# Substitutions in a minibinder against an Olsenella DUF7674 family protein

The target was a DUF7674 family protein from Olsenella.

Target sequence: MLLEVFRSKESELNEGLLGSFPEIKSEFESYVSWQDGMETGAFLTYGDVFRSHVERALTTGDSVFHERTADFIENLFLTGDDYATSVVYVGVLEGLKADCDNEKVRAFLKPVTRKQFEELVY

Starting binder sequence: SILRLLRGRKGAKEFMSALESLESAIRNGRGTDADAERLRRAAEALGLPETQEVYEQAYRSFREAQEAARS

Modelled complex:
């Protein structure tokens, strides 16, 4: 399968996500329980679980969560890893641009992430 | 790589999500025709030769897994 090449990176991304956002652990574990656990694809876990928490935080005005999100995804972009940056770009930013108030999203993003977000054509 | 090709394309998330879902379903012996159809539609929506080729490979793996499960 095409994605087998990325299996170790999937686990690293999922471990990093739960390490930075322990509060999502229950929903994460429920989401992956019928799949591959910590090896579940990161486009799925970031795209469905993480992004939904980011969107809820925007709705509730949870600025601490936004700042943590901004730092987390900025650091992923700075790694330069093709898989990690694609997960954030395609799995998270695309959805935020489609579904959220773009001014609010842009406002909390760090420089590298913000540039990628602004260059999305939707 | 296909990852770079997909950046900025409408439908990229659905394609990758459908692909990862089908791969997981095959690995865990839980794949259904609906899983494969989701990926087919996602590949069609992108309209790229590269995503069509990925779908065809995944579909072949899906069919092989279904055949093995019958034994």
């Amino acid at each position: 399968m095409l994605l087998e090449v990325f299996r170790s990176k999937e686990s690293e991304l999922n471990e990093g996500l739960l390490g930075s956002f322990p509060e999502i652990k229950s929903e994460f574990e429920s989401y992956v329980s019928w799949q591959d656990g910590m090896e579940t694809g990161a486009f799925l876990t970031y795209g469905d679980v993480f992004r939904s928490h980011v969107e809820r935080a925007l709705t509730t005005g949870d600025s601490v969560f936004h700042e943590r999100t901004a730092d987390f995804i900025e650091n992923l972009f700075l790694t330069g890893d093709d898989y990690a940056t694609s997960v954030v770009y395609v799995g998270v930013l695309e959805g935020l641009k489609a579904d959220c108030d773009n001014e609010k999203v842009r406002a909390f993003l760090k420089p590298v992430t913000r540039k990628q977000f602004e260059e999305l054509v939707y | 790589s296909i990852l770079r090709l997909l950046r900025g394309r409408k439908g990229a998330k659905e394609f990758m999500s459908a692909l990862e879902s089908l791969e997981s379903a095959i690995r865990n012996g839980r794949g259904t025709d609906a899983d494969a159809e989701r990926l087919r539609r996602a590949a069609e929506a992108l309209g790229l030769p590269e995503t069509q080729e990925v779908y065809e490979q995944a579909y072949r793996s899906f069919r092989e897994a279904q055949e093995a499960a019958r034994s």

Every structure and every effect on binding described here was computed, not measured.

## G11->I

G11->I weakened the modelled interaction. This binder loop glycine had no steady target contact, and with isoleucine the complex could not be placed reliably. The loop may have needed glycine's flexibility or small size. The starting design remained the running best.

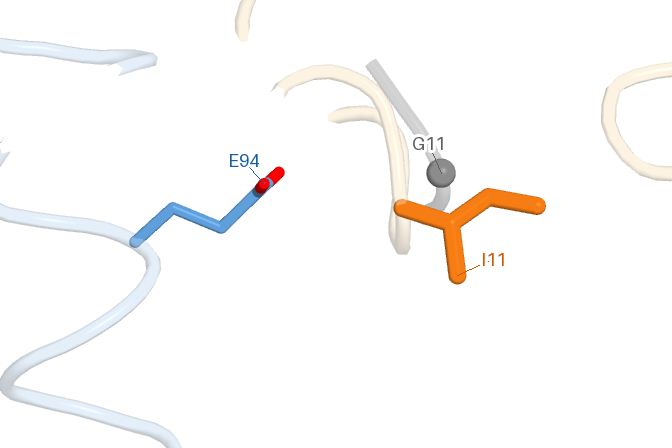
G11->I near target E94, with the old side chain gray, the new one orange and target residues blue. The close-ups each come from a single predicted structure, whose polar contacts are dashed; only those that persist from model to model count as bonds in the text.

## A12->Y + N28->L

The calculation strongly disfavored A12->Y + N28->L. In the binder's second helix, A12 had rested against target V90 and N28 had hydrogen-bonded to target D36. The variant gave no dependable pose. Either crowding by tyrosine or leucine's inability to hydrogen-bond could have been responsible.

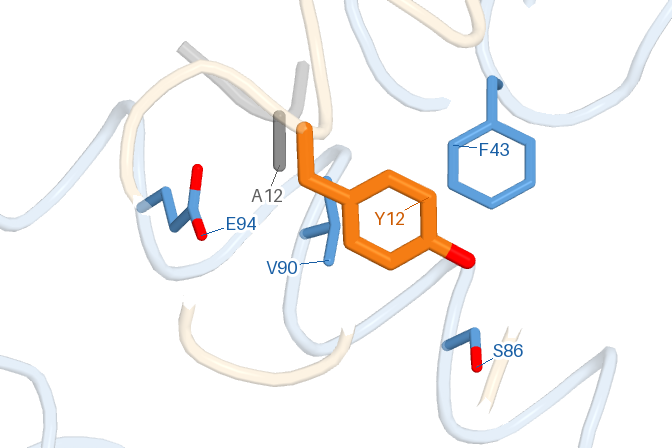
A12->Y with target F43, S86, V90 and E94.

## A12->Y + N28->H

With A12->Y + N28->H, the predicted effect was strongly negative. The pose was again uncertain, although histidine could in principle have kept the bond to target D36. Suspicion therefore fell on the shared tyrosine, a large ring where only a methyl group had met target V90.

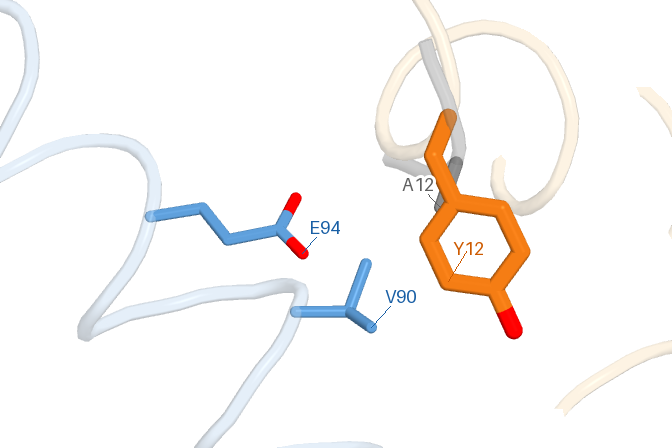
A12->Y beside target V90 and E94.

## K13->F + N28->H

K13->F + N28->H strengthened the modelled interaction and became the running best. Binder K13, in the second helix, had touched target G47 and formed a salt bridge with D48, but lay near the like-charged R51. Phenylalanine gave up the charge and lay against target F43, G47 and G91, where the glycines plausibly left room for a flat ring.

Binder H28 kept the hydrogen bond to target D36, and also leaned on Q35 and bonded to its backbone. Binder L3 lost contact with target S86. Either substitution could have supplied the gain.

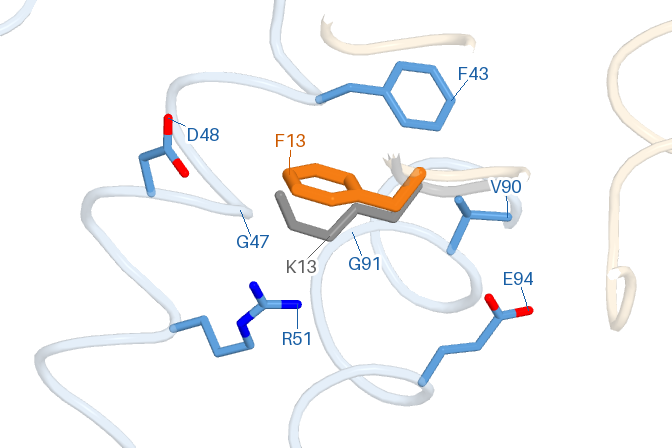
K13->F among target F43, G47, D48, R51, V90, G91 and E94.

## S1->R + E23->Y

The modelled interaction became much weaker with S1->R + E23->Y. The binder's N-terminal serine had only grazed target D82, while E23, in the second helix, had lain against target M1 and L3. No reliable pose emerged, so the contacts could not show which larger residue was at fault.

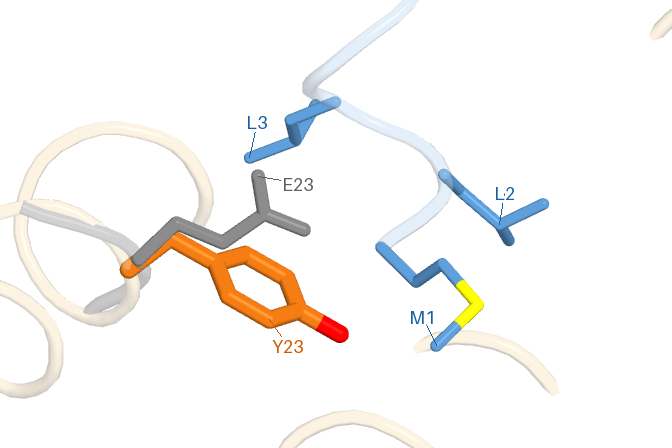
E23->Y beside target M1, L2 and L3.

## R7->N + R27->E

R7->N + R27->E was disfavored. From the first helix, binder R7 had hydrogen-bonded to target T85, S86 and the D82 backbone, and rested on T85 and Y89. The shorter asparagine kept only the S86 bond and the Y89 contact.

In the second helix, binder R27 had paired with target D36 while lying near target R7. Glutamate reversed this, pairing with the arginine but facing the aspartate's like charge. Since that merely traded one repulsion for another, the lost reach at binder position 7 seemed the likelier cause, though it was not isolated.

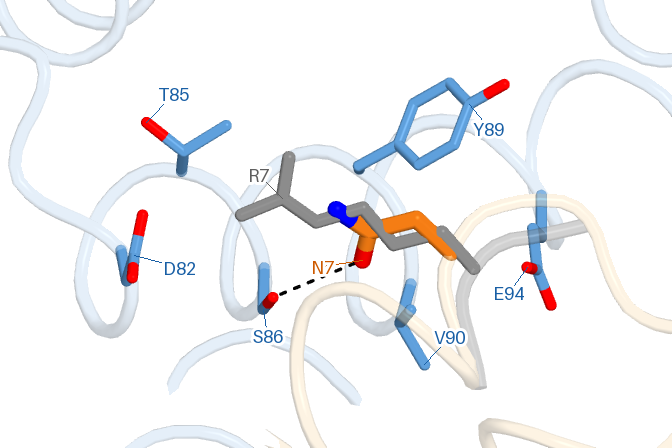
R7->N with target D82, T85, S86, Y89, V90 and E94.

## R7->G + L19->M

For R7->G + L19->M, the predicted effect was negative. Glycine lost the arginine's hydrogen bonds and only brushed target Y89 and V90, and binder R4 came away from target D82. In the second helix, M19 touched target L3 just as leucine had. This again suggested that the long arginine mattered, although glycine could also have loosened the first helix.

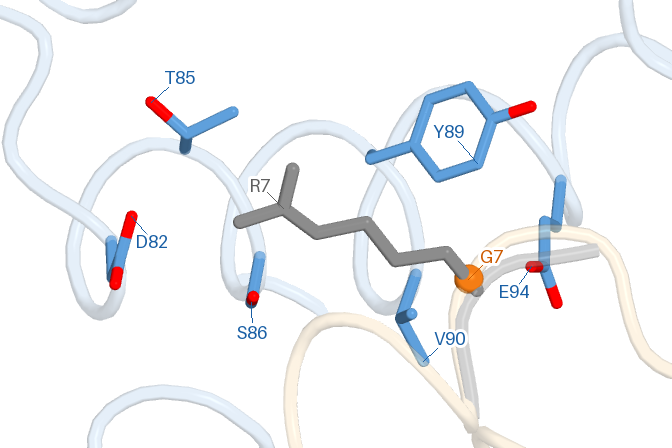
R7->G with target D82, T85, S86, Y89, V90 and E94.

## V54->F + S61->E

V54->F + S61->E left the modelled interaction essentially unchanged and was not kept. Both positions lay in the binder's fourth helix. Residue 54 touched target L2 and residue 61 touched target M1, before and after, so the larger side chains found no new partners at the target's N-terminus.

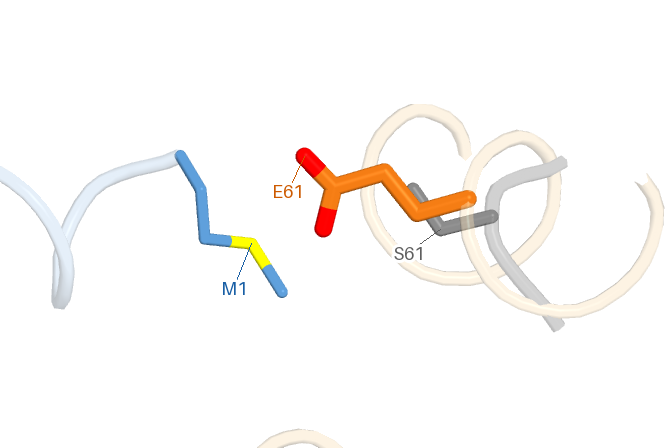
S61->E beside target M1.

## R9->W + Q57->V

The calculation came out heavily against R9->W + Q57->V. Binder R9, in the loop after the first helix, had only skimmed target E94, and Q57, in the fourth helix, had scarcely reached target M1 and L2. Such light contacts did not explain why the variant lacked a trustworthy pose.

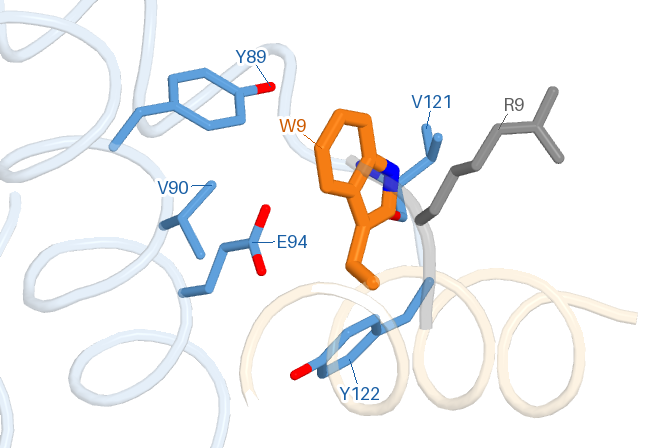
R9->W, laid onto the earlier design's pose, with target Y89, V90, E94, V121 and Y122.

## F13->N

F13->N made the modelled interaction weaker. Asparagine touched target V90 and hydrogen-bonded to its backbone, but abandoned the ring's contacts with F43, G47 and G91. Covering that nonpolar surface appeared to be worth more than the new bond, and F13 stayed.

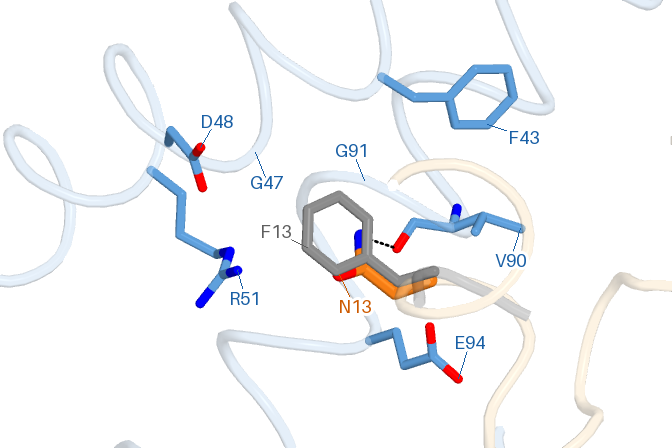
F13->N among target F43, G47, D48, R51, V90, G91 and E94.

## A12->G

The predicted effect of A12->G was about neutral. Without the methyl group, the contact with target V90 became marginal, suggesting that it had contributed little. The running best kept its alanine.

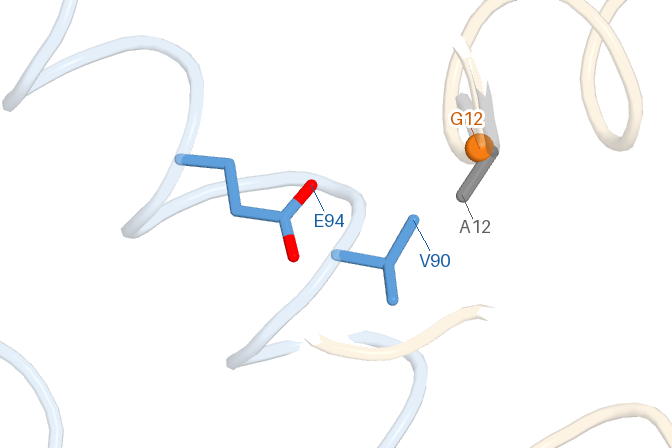
A12->G beside target V90 and E94.

## L3->Q + S21->E

The calculation favored L3->Q + S21->E, which became the running best. In the first helix, binder L3 had sat against target F6, F43 and Y83. Glutamine gave up F6, kept F43 and Y83, reached S86 and hydrogen-bonded to D82. Binder S1 also bonded to target D82 and binder R30 met target W34, while the second helix lost some contact with target M1 and L3.

Binder E21 settled against target L44, which serine had hardly reached, though it brought a like charge near target D48.

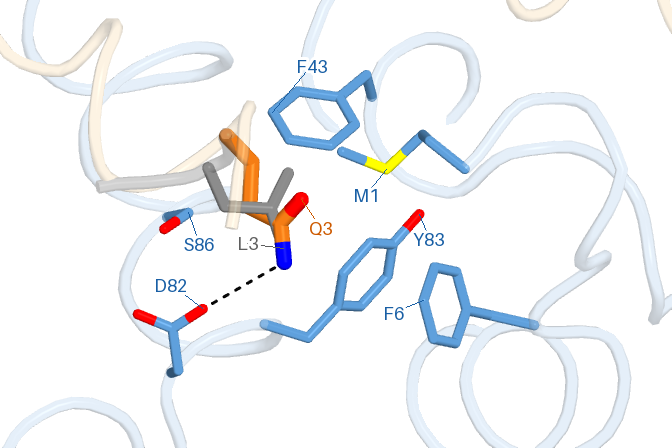
L3->Q with target M1, F6, F43, D82, Y83 and S86.

## Q3->L

Reverting with Q3->L, while keeping E21, weakened the modelled interaction. Leucine regained target F6, and the second helix recovered its contacts with target M1 and L3, but residue 3 no longer reached S86 or D82. This isolated a benefit of glutamine, probably because it could both lie on the aromatic rings and offer a polar tip to their neighbors. Q3 was retained.

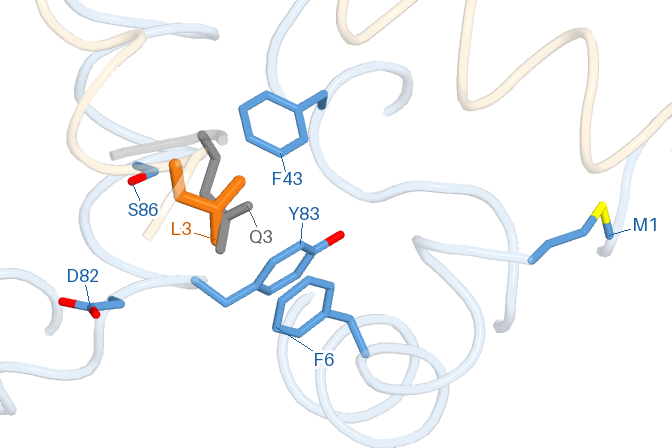
Q3->L with target M1, F6, F43, D82, Y83 and S86.

## A12->V

A12->V had a large negative predicted effect. Valine still touched target V90, and a few nonpolar contacts appeared elsewhere, but binder R7 lost a salt bridge to target D82 and the binder G8 backbone lost a hydrogen bond to target E94. The branched side chain may have pushed the neighboring loop out of position, consistent with glycine being tolerated and the tyrosine variants faring poorly.

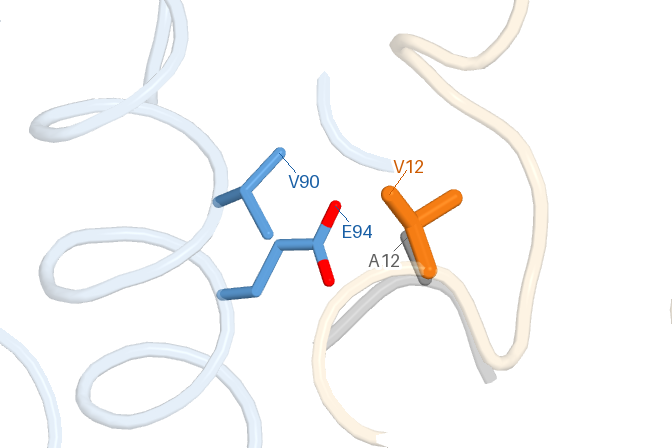
A12->V beside target V90 and E94.

## E20->Q

E20->Q produced a stronger modelled interaction and was carried forward. Binder E20, in the second helix, had nestled against target G41, F43 and L44 and hydrogen-bonded to Y83 and the nearby backbone, but sat close to the negatively charged target E10. Glutamine, nearly identical in shape, kept the packing and the Y83 bond, with backbone bonds now to A42 and F43. It also hydrogen-bonded to E10, so the amide apparently turned a repulsion into an attraction.

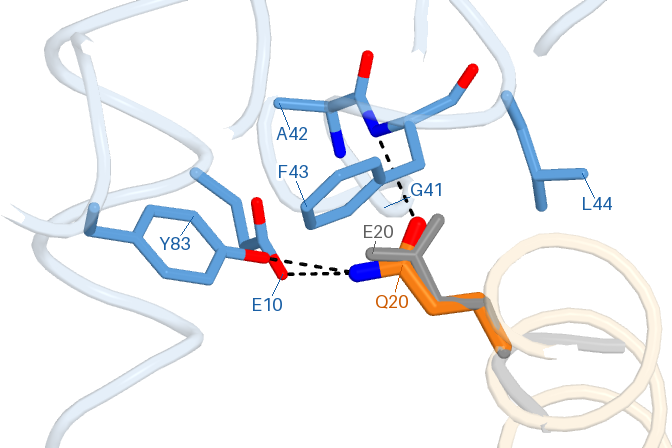
E20->Q among target E10, G41, A42, F43, L44 and Y83.

## G8->K

The predicted effect of G8->K was positive, making this variant the running best. The binder's loop glycine had offered only a backbone hydrogen bond to target E94. Lysine laid its aliphatic stem along target Y89 and L120, hydrogen-bonded to Q116 and formed a salt bridge with E119, a good match for a nonpolar patch with an acidic edge.

The backbones of binder G11 and A12 took over the bonding to target E94. Binder Q3 exchanged its bond to target D82 for a backbone bond to S86.

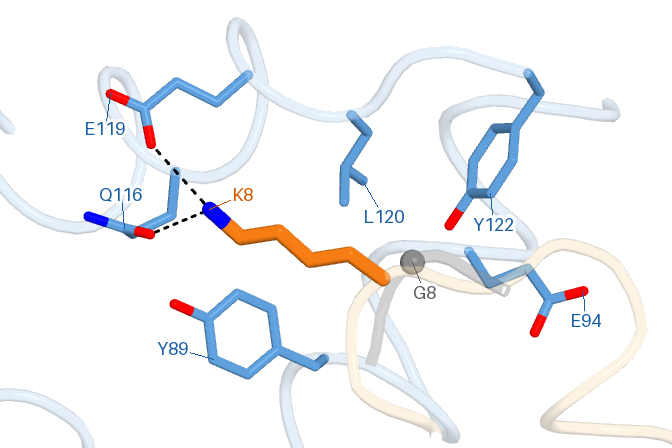
G8->K with target Y89, E94, Q116, E119, L120 and Y122.

## R9->N + A12->I

R9->N + A12->I was sharply disfavored, and the running best stood. Binder R9 had only brushed target E94 and Y122, whereas A12 had touched V90 and bonded to E94 through its backbone. The variant could not be placed with confidence. Given the valine result, isoleucine was the likelier cause, though asparagine could not be excluded.

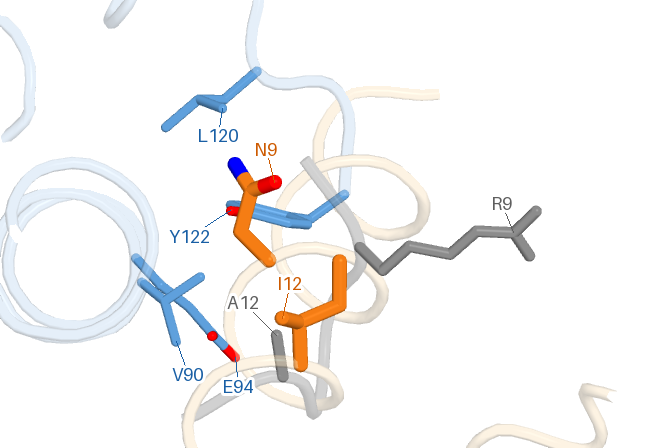
R9->N + A12->I, laid onto the earlier design's pose, with target V90, E94, L120 and Y122.

## The final design

The best design overall carried L3->Q + G8->K + K13->F + E20->Q + S21->E + N28->H. Its modelled interaction was much stronger than that of the starting design, and its interface was predicted with confidence.

Final binder sequence: SIQRLLRKRKGAFEFMSALQELESAIRHGRGTDADAERLRRAAEALGLPETQEVYEQAYRSFREAQEAARS

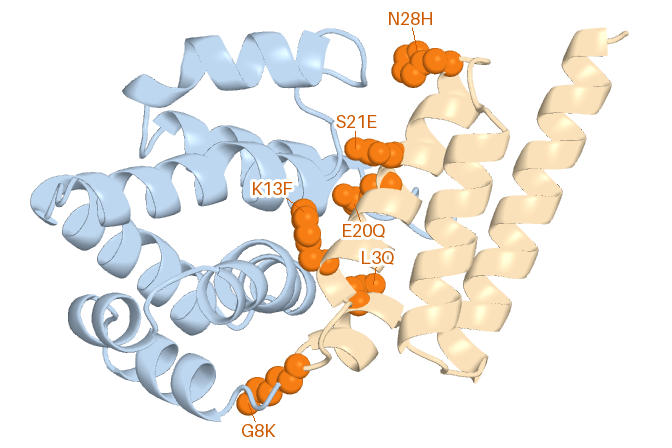
The final complex, with the target pale blue, the binder pale orange and the side chains that differ from the start as orange spheres.

## What this target wants from a binder

The predictions favored nonpolar cover for the target surface around F43, G47, V90 and G91, supplied by the ring of binder F13 alongside M16. Around it, they favored long side chains with polar ends. These were glutamine at binder position 3 against target F43, Y83 and S86, glutamine at 20 beside target E10 and Y83, and lysine at 8 reaching across target Y89 to E119. Binder R7, bonded to target D82 and S86, also seemed worth keeping.

Binder S24, R27 and H28 provided polar partners for target D36, although the individual value of H28, like that of E21, was never established. Larger residues at binder positions 54 and 61, tried together, brought no predicted gain.

The calculation disfavored a negative charge at binder position 20, leucine at 3 and asparagine at 13. It also disfavored bulk where the binder backbone approached target V90 and E94: position 11 did better as glycine than as isoleucine, and position 12 tolerated glycine or alanine, while every variant with a larger residue there was predicted to bind far more weakly.